Interviewer: The target is a single-stranded DNA-binding protein from Frankiaceae, and the binder is a nanobody, numbered here sequentially along the chain.
Target sequence: MHGMIDCTIAGYVSHKVHIGDLRRRSGIWAAIPLGLRLPDRVTSEGVREGKMRYFTVKAYDNLATQVRDASLNIADWLVIRVADIQTNLWTDRENGRPRAGIDIIAASIEFRPDRDRVAHFTAGLTSSR
Starting nanobody: QVQLVESGGGSVQAGGSLRLSCAASGVTSSIVSLGWFRQAPGKQREFVAAIDWKDGSTYYADSVKGRFTITRDNAKNTMYLQMDSLKPEDTAVYYCNAWAIFEGLRADMYWGQGTQVTVSS

Modelled complex:
């Protein structure tokens, strides 16, 4: 019996998408800088503006190719179904200390530009069986 | 780490001009894009302009096209936003943002503290 991640995140493309080659095997990856603002909150002390959240969304292989070919624009709105959440560890080259980050791995991407267009990209099933 | 410092904000009458600067420091060789975003009170932070740090391609929100110009000086690791024909609706805190790619398939975003732009009628 396999575990499950059931998570959807939605936000806008905040920079040009990065496409790179994988180093340990043939294939490509995409890094999508996704920004979103959480809902405002009403508190006893007044209205607090929702915090901005920024995520790195990664796509691999066929999904990355579809991302590259879609030529996403900055400010395009994306809905990401999450396939996985991975930790990255590295050493900060300026001070030698360990650092950690979180990557969001996309299972699918629905894209709705302000021009009333919809595209839906889906990664192949690679780990669910 | 990348650090970003904005400057050049202030108050101006409608129709006037301002120039914003964003100086980057730290591991600047990892920067692939720099951009400007703005947030008016009670509104979502919105994209204004961006520049690809390697090839110099520029991108603008429709609301600022023809009025705003983004430029770069890679030797100084500094990005500029020339804002002409300013309107009251351009009033906001303007934020510099960097998109950086590091070894190990890592991508990070960095933000400045923001600079206030106020345009009065």
């Amino acid at each position: 019996m396999h575990g499950m991640i059931d998570c959807t995140i939605a936000g806008y493309v905040s920079h040009k998408v990065h496409i790179g080659d994988l180093r340990r095997r043939s294939g490509i990856w995409a890094a999508i800088p996704l920004g979103l603002r959480l809902p405002d909150r009403v508190t006893s002390e007044g209205v607090r503006e929702g915090k901005m959240r920024y995520f790195t969304v990664k796509a691999y292989d066929n999904l990355a190719t579809q991302v590259r070919d879609a030529s996403l624009n900055i400010a395009d709105w994306l809905v990401i179904r999450v396939a996985d959440i991975q930790t990255n560890l590295w050493t900060d080259r300026e001070n030698g200390r360990p650092r950690a980050g979180i990557d969001i791995i996309a299972a699918s991407i629905e894209f709705r530009p302000d021009r009333d267009r919809v595209a839906h990209f889906t990664a192949g099933l690679t780990s669910s069986r | 780490q990348v650090q970003l410092v904005e400057s050049g904000g202030g108050s101006v009458q409608a129709g006037g001009s301002l120039r914003l600067s964003c100086a980057a420091s730290g591991v600047t060789s990892s920067i692939v894009s720099l951009g400007w975003f703005r947030q008016a009170p009670g509104k979502q932070r919105e994209f204004v302009a961006a520049i690809d740090w390697k090839d110099g391609s520029t991108y603008y929100a429709d609301s600022v096209k023809g009025r705003f110009t983004i430029t770069r000086d890679n030797a100084k690791n500094t990005m500029y936003l020339q804002m002409d024909s300013l309107k009251p609706e351009d009033t906001a805190v303007y934020y510099c943002n960097a998109w950086a790619i590091f070894e190990g398939l890592r991508a990070d975003m960095y933000w400045g503290q923001g600079t206030q732009v106020t345009v009065s009628s």
No laboratory measurements stand behind this discussion; structures and binding effects alike are computational predictions. The first mutant changes serine 33 to histidine. How does it compare with the starting design?

Designer: Predicted affinity is far lower, so the starting design remains the running best. Ser33 sits in the binder's first CDR loop, where it hydrogen-bonds to the target's His15 and rests against it. With His33, the model no longer settles on a trustworthy placement of the nanobody. A likely reason is size: an imidazole ring is much bulkier than serine's small hydroxyl-bearing side chain.

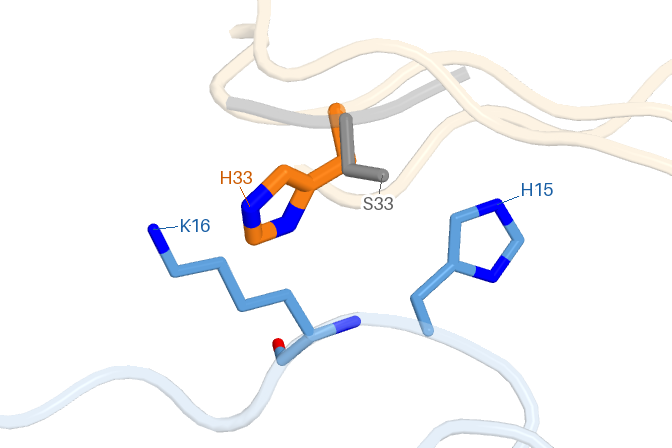
Serine 33 to histidine, with the old side chain in gray, the new one in orange and target residues His15 and Lys16 in blue. In every panel, a dashed line is a polar contact in that particular model; the text goes by what most predictions agree on, which may be fewer bonds.

Interviewer: The next mutant carries three changes in the third CDR loop: tryptophan 99 to phenylalanine, leucine 105 to glycine and methionine 109 to glutamine. What happens?

Designer: The modelled interface improves, and all three changes are carried forward into a new running best. Trp99 packs against the target's His15, Ala31, Ile32 and Pro33, and its side chain hydrogen-bonds to the backbone of Lys16. Phe99 keeps His15, Ala31 and Pro33 but loses the rest. Leu105 packs on Trp29, while its own backbone hydrogen-bonds to Lys58; Gly105 retains only that backbone bond.

Position 109 changes character. Met109 lies against Pro33 and Tyr54, whereas Gln109 stays on Pro33 and hydrogen-bonds to Ser14 and to the backbone of Leu34 and Phe55. Elsewhere, the binder's Asp52 loses its salt bridge with Lys16, and Tyr59 now packs on that lysine. The new polar contacts at 109 may help, but the three changes arrive together, so none can take the credit.

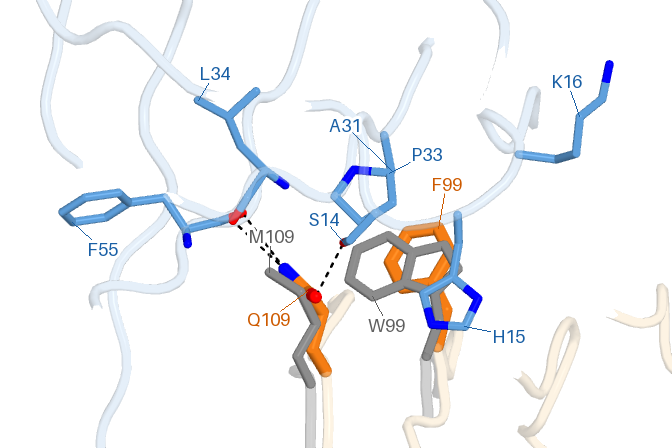
Tryptophan 99 to phenylalanine and methionine 109 to glutamine, near target residues Ser14, His15, Lys16, Ala31, Pro33, Leu34 and Phe55.

Interviewer: Now asparagine 97 to phenylalanine, also in the third CDR loop. Does the running best change?

Designer: No; computed binding goes down sharply. Asn97 hydrogen-bonds to the target's His15 and packs against it. Once Phe97 replaces it, the predicted complex has no dependable arrangement. Phenylalanine is larger and its side chain cannot hydrogen-bond as asparagine's does, which plausibly makes it a poor partner here.

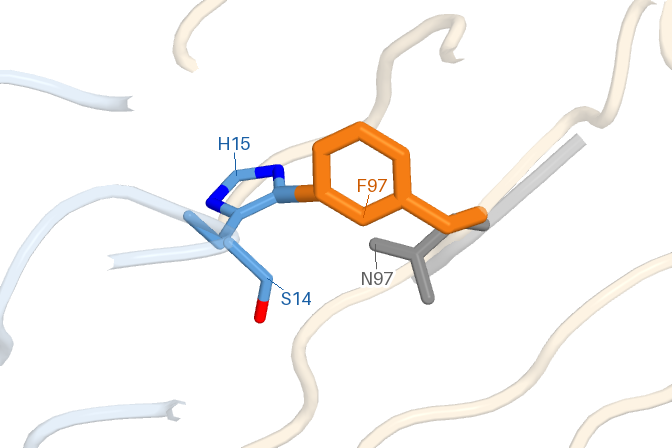
Asparagine 97 to phenylalanine, shown with target residues Ser14 and His15.

Interviewer: The next mutant combines leucine 34 to tyrosine, glycine 35 to aspartate and isoleucine 101 to leucine. How does it fare?

Designer: Predicted binding is much reduced, and the running best stands. Leu34 and Gly35, in the first CDR loop, make only marginal contact with the target's His15. Ile101, in the third, packs on His18. The mutant yields no reliable pose, so there are no new contacts to compare. Tyrosine adds bulk and aspartate adds charge, either of which could disturb a tight loop, but the group cannot be untangled.

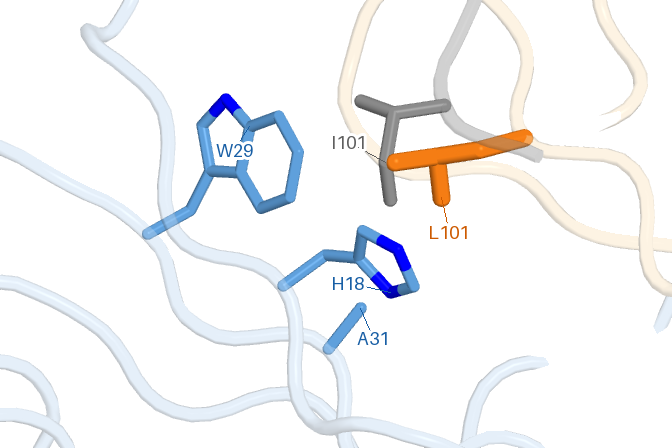
Isoleucine 101 to leucine, shown with target residues His18, Trp29 and Ala31.

Interviewer: What about a single change, aspartate 108 to histidine?

Designer: Predicted affinity is again far lower, and the change is not kept. Asp108 sits in the third CDR loop, only grazing the target's Thr56 and Trp90. His108 leaves the model without a convincing binding arrangement. Such slight contacts do not explain so large a loss.

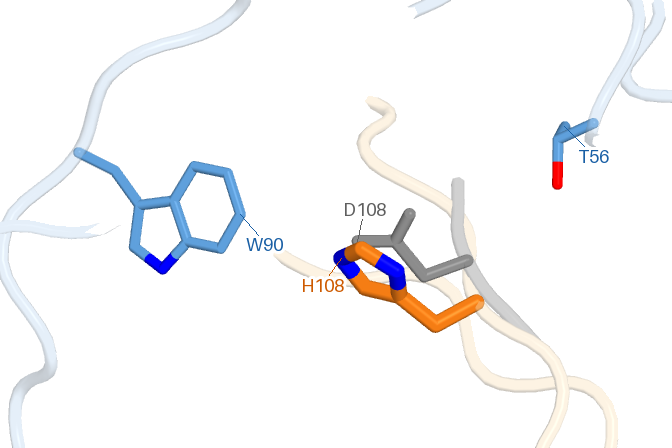
Aspartate 108 to histidine, shown with target residues Thr56 and Trp90.

Interviewer: Moving to the second CDR loop, the next mutant has tyrosine 59 to arginine. What is its effect?

Designer: Predicted binding is essentially unchanged, so the running best keeps Tyr59. That tyrosine packs on the target's Lys16 and Ile74. Arg59 gives up both and instead hydrogen-bonds to Asn73 and packs against it. Elsewhere, the Asp52 salt bridge with Lys16 returns, and Gln109 gains packing on Tyr54. The new polar contacts probably offset the lost packing.

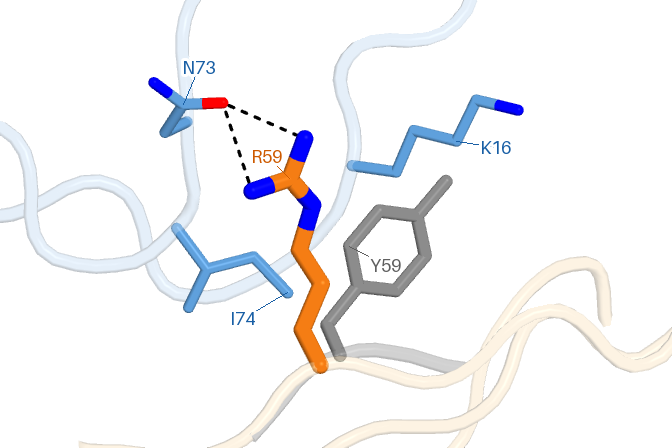
Tyrosine 59 to arginine, shown with target residues Lys16, Asn73 and Ile74.

Interviewer: Position 105 comes up again, this time as glycine 105 to methionine. Where does that lead?

Designer: Computed binding goes up, and Met105 joins the running best. Gly105 offers the target only a backbone hydrogen bond to Lys58. Met105 keeps that bond and adds a side chain that packs on Leu22 and Trp29. Here a single change is isolated, and the inference is simple: a flexible, greasy side chain suits a surface formed by a leucine and a tryptophan.

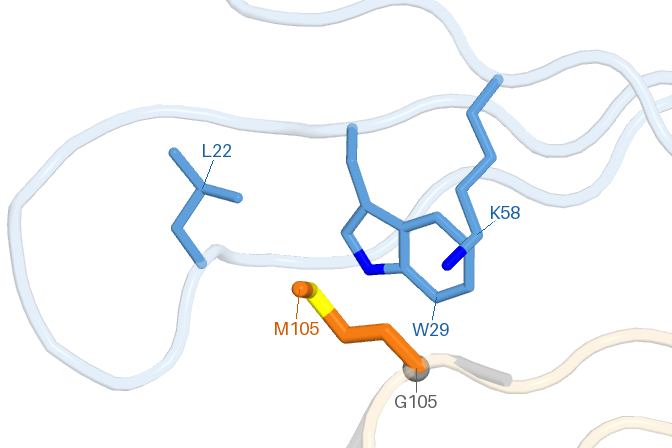
Glycine 105 to methionine, shown with target residues Leu22, Trp29 and Lys58.

Interviewer: Next come leucine 34 to valine, isoleucine 101 to phenylalanine and alanine 107 to serine, all in one mutant. What does the prediction say?

Designer: The modelled interface deteriorates badly, and none of the three is carried forward. Leu34 still barely meets His15, Ile101 packs on His18, and Ala107 hydrogen-bonds to Thr56 through its own backbone. In the mutant, no confident placement survives. Phenylalanine's extra bulk at 101 is one possible culprit, but the combination hides which change matters.

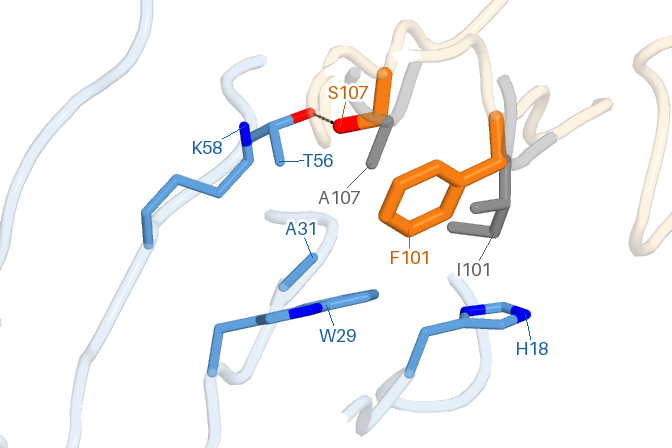
Isoleucine 101 to phenylalanine and alanine 107 to serine, near target residues His18, Trp29, Ala31, Thr56 and Lys58.

Interviewer: Back at position 97, the next mutant changes asparagine to serine. How does it compare?

Designer: Predicted affinity is higher, making Ser97 part of the running best. Asn97 both hydrogen-bonds to His15 and packs on it; Ser97 keeps the hydrogen bond but not the packing. Gln109 gains contact with Tyr54, while Phe99 loses a contact with His18. This mixed tally does not fully account for the gain, though a small polar side chain appears to suit the spot beside His15.

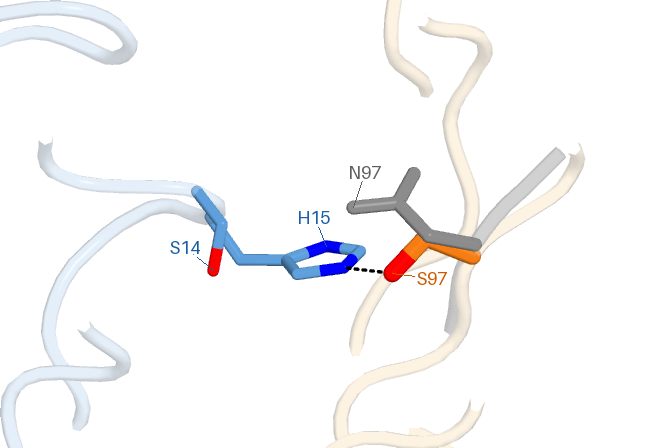
Asparagine 97 to serine, shown with target residues Ser14 and His15.

Interviewer: Aspartate 108 is changed once more, now to arginine. Does that alter the prediction?

Designer: Hardly: computed binding holds level, and Asp108 stays in the running best. The aspartate merely brushes Thr56 and Trp90, whereas Arg108 packs on Trp90. The backbone of the binder's Val27 also gains a hydrogen bond to Glu94. These extra contacts bring no predicted advantage, and the contacts alone do not say why.

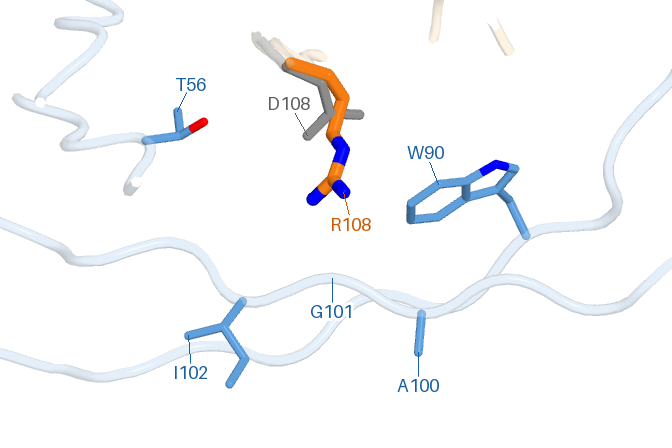
Aspartate 108 to arginine, shown with target residues Thr56, Trp90, Ala100, Gly101 and Ile102.

Interviewer: And arginine 106 to asparagine, two positions earlier in the same loop?

Designer: Predicted binding is plainly reduced, so Arg106 remains. Both Arg106 and Asn106 pack on the target's Trp90. The mutant even gains hydrogen bonds elsewhere, from the binder's Ser29 to Glu94 and from its Tyr110 to the target's Arg99. A reasonable inference is that asparagine, being shorter and uncharged, covers the tryptophan less well than arginine.

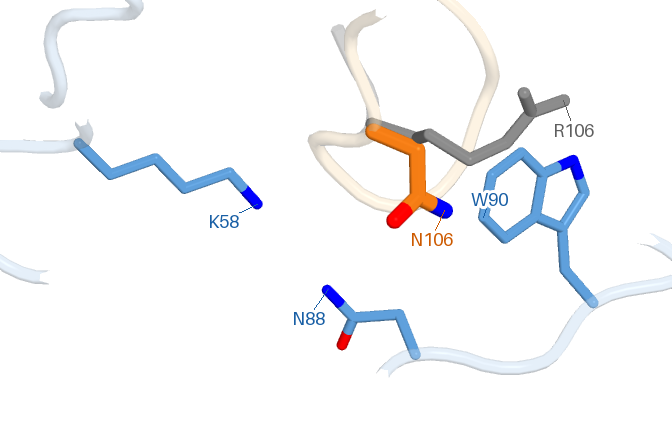
Arginine 106 to asparagine, shown with target residues Lys58, Asn88 and Trp90.

Interviewer: The next mutant groups serine 33 to asparagine, alanine 98 to serine and alanine 107 to threonine. What is the result?

Designer: Predicted affinity drops severely, and the running best is untouched. Ser33 hydrogen-bonds to His15 and packs on it, Ala98 only skims that histidine, and Ala107 offers its backbone to Thr56. The model finds no credible pose for the mutant. All three replacements are larger than the originals, so crowding is possible, but no single one can be blamed.

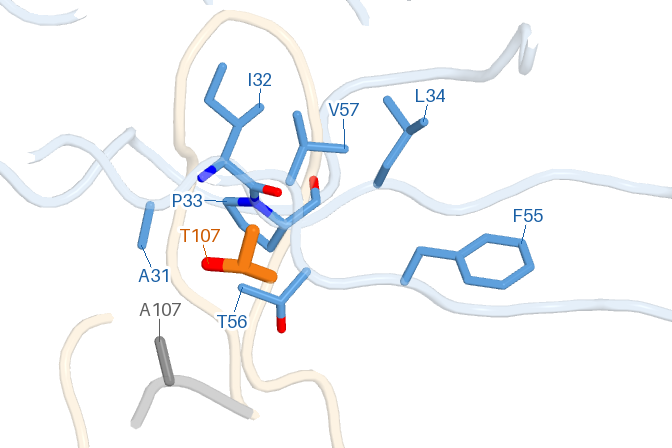
Alanine 107 to threonine, with the variant laid onto the earlier design's pose, near target residues Ala31, Ile32, Pro33, Leu34, Phe55, Thr56 and Val57.

Interviewer: What if glutamine 109 becomes leucine?

Designer: Computed binding goes down steeply, and the change is dropped. Gln109 hydrogen-bonds to Ser14 and to the backbone of Leu34 and Phe55, besides packing on Tyr54. Leu109 packs on His15, Pro33 and Tyr54 but loses every one of those hydrogen bonds. Tyr59 gains a hydrogen bond to Lys16, yet framework contacts vanish: Phe37 with Tyr12, and backbone bonds from Gly42 to Glu49 and Lys43 to Arg37. The likely reason is that leucine's nonpolar side chain cannot replace glutamine's hydrogen bonds.

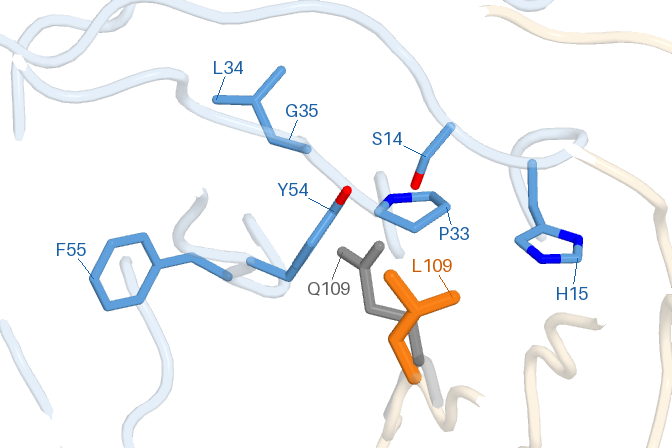
Glutamine 109 to leucine, shown with target residues Ser14, His15, Pro33, Leu34, Gly35, Tyr54 and Phe55.

Interviewer: Then phenylalanine 99 to tyrosine: what does the added hydroxyl do?

Designer: Predicted binding is about the same, so the running best retains Phe99. Phe99 packs on His15, Ala31 and Pro33. Tyr99 keeps His15 and Pro33, and exchanges its packing on Ala31 for a side-chain hydrogen bond to that residue's backbone. The gain and the loss seem to balance.

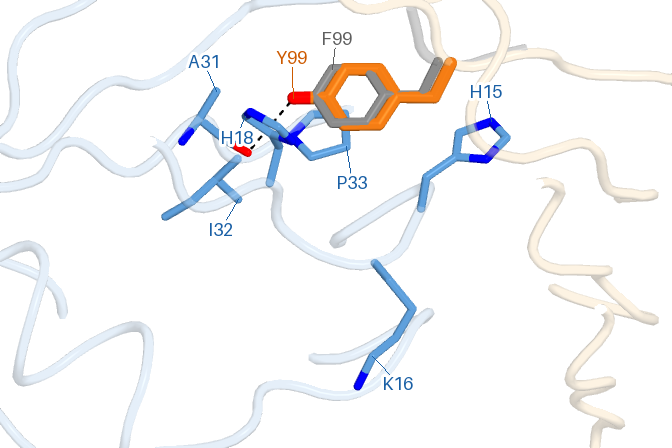
Phenylalanine 99 to tyrosine, shown with target residues His15, Lys16, His18, Ala31, Ile32 and Pro33.

Interviewer: The next mutant has serine 33 to arginine, leucine 34 to arginine and aspartate 108 to tyrosine. How does it do?

Designer: Predicted binding is drastically reduced, and none of the changes is retained. Ser33 loses its modelled place beside His15, Leu34 and Asp108 had little contact to begin with, and no trustworthy pose emerges. Two bulky, positively charged arginines near His15 and its neighbor Lys16 may be unfavorable, but the changes are not separated.

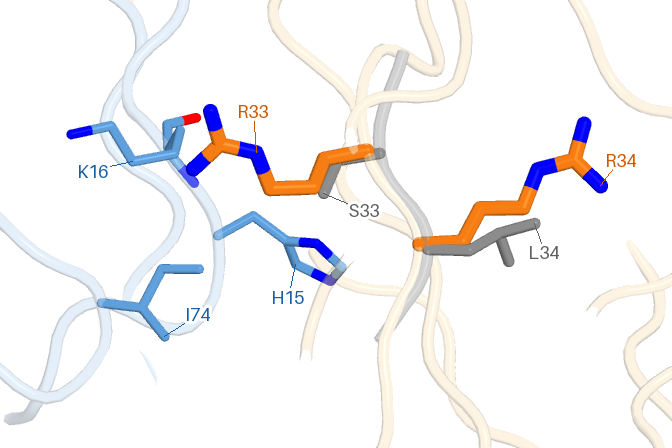
Serine 33 to arginine and leucine 34 to arginine, with the variant laid onto the earlier design's pose, near target residues His15, Lys16 and Ile74.

Interviewer: Which design finishes as the overall best?

Designer: The one carrying Ser97, Phe99, Met105 and Gln109. Its predicted affinity is far higher than the starting design's, and its modelled interface is confident.
Final nanobody: QVQLVESGGGSVQAGGSLRLSCAASGVTSSIVSLGWFRQAPGKQREFVAAIDWKDGSTYYADSVKGRFTITRDNAKNTMYLQMDSLKPEDTAVYYCSAFAIFEGMRADQYWGQGTQVTVSS

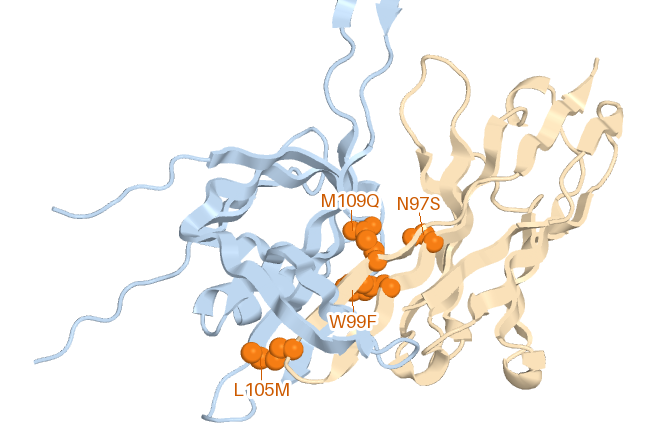
The whole final complex, with the target in pale blue, the binder in pale orange and the side chains that differ from the start as orange spheres.

Interviewer: So what does this target want from a binder?

Designer: The predictions favor a third CDR loop that mixes small polar, aromatic and greasy side chains, each in its place. Beside the target's His15, position 97 favors something small and polar: serine is predicted to beat asparagine, and phenylalanine fails. Serine is also the safe choice at 33, where histidine alone is predicted to be very damaging; asparagine and arginine fail there too, but only in company.

Position 99 wants an aromatic ring against His15 and Pro33, with phenylalanine and tyrosine predicted to be equivalent. At 105, a flexible nonpolar chain such as methionine suits Leu22 and Trp29 better than glycine. Position 109 needs glutamine's hydrogen bonds in the final setting, so leucine is best avoided. Arginine at 106 is favored over asparagine against Trp90.

Some positions leave more doubt. Position 59 accepts tyrosine or arginine. Position 108 tolerates arginine but not histidine, for reasons the contacts do not reveal. Keeping Leu34, Ile101 and Ala107 is prudent, although their replacements are tested only in groups. The framework also contributes, with Phe37, Gln44, Arg45, Phe47 and Trp111 packing on the target, but no change tests them. Above all, the predictions advise against bulk beside His15 and against trading position 109's hydrogen bonds for grease.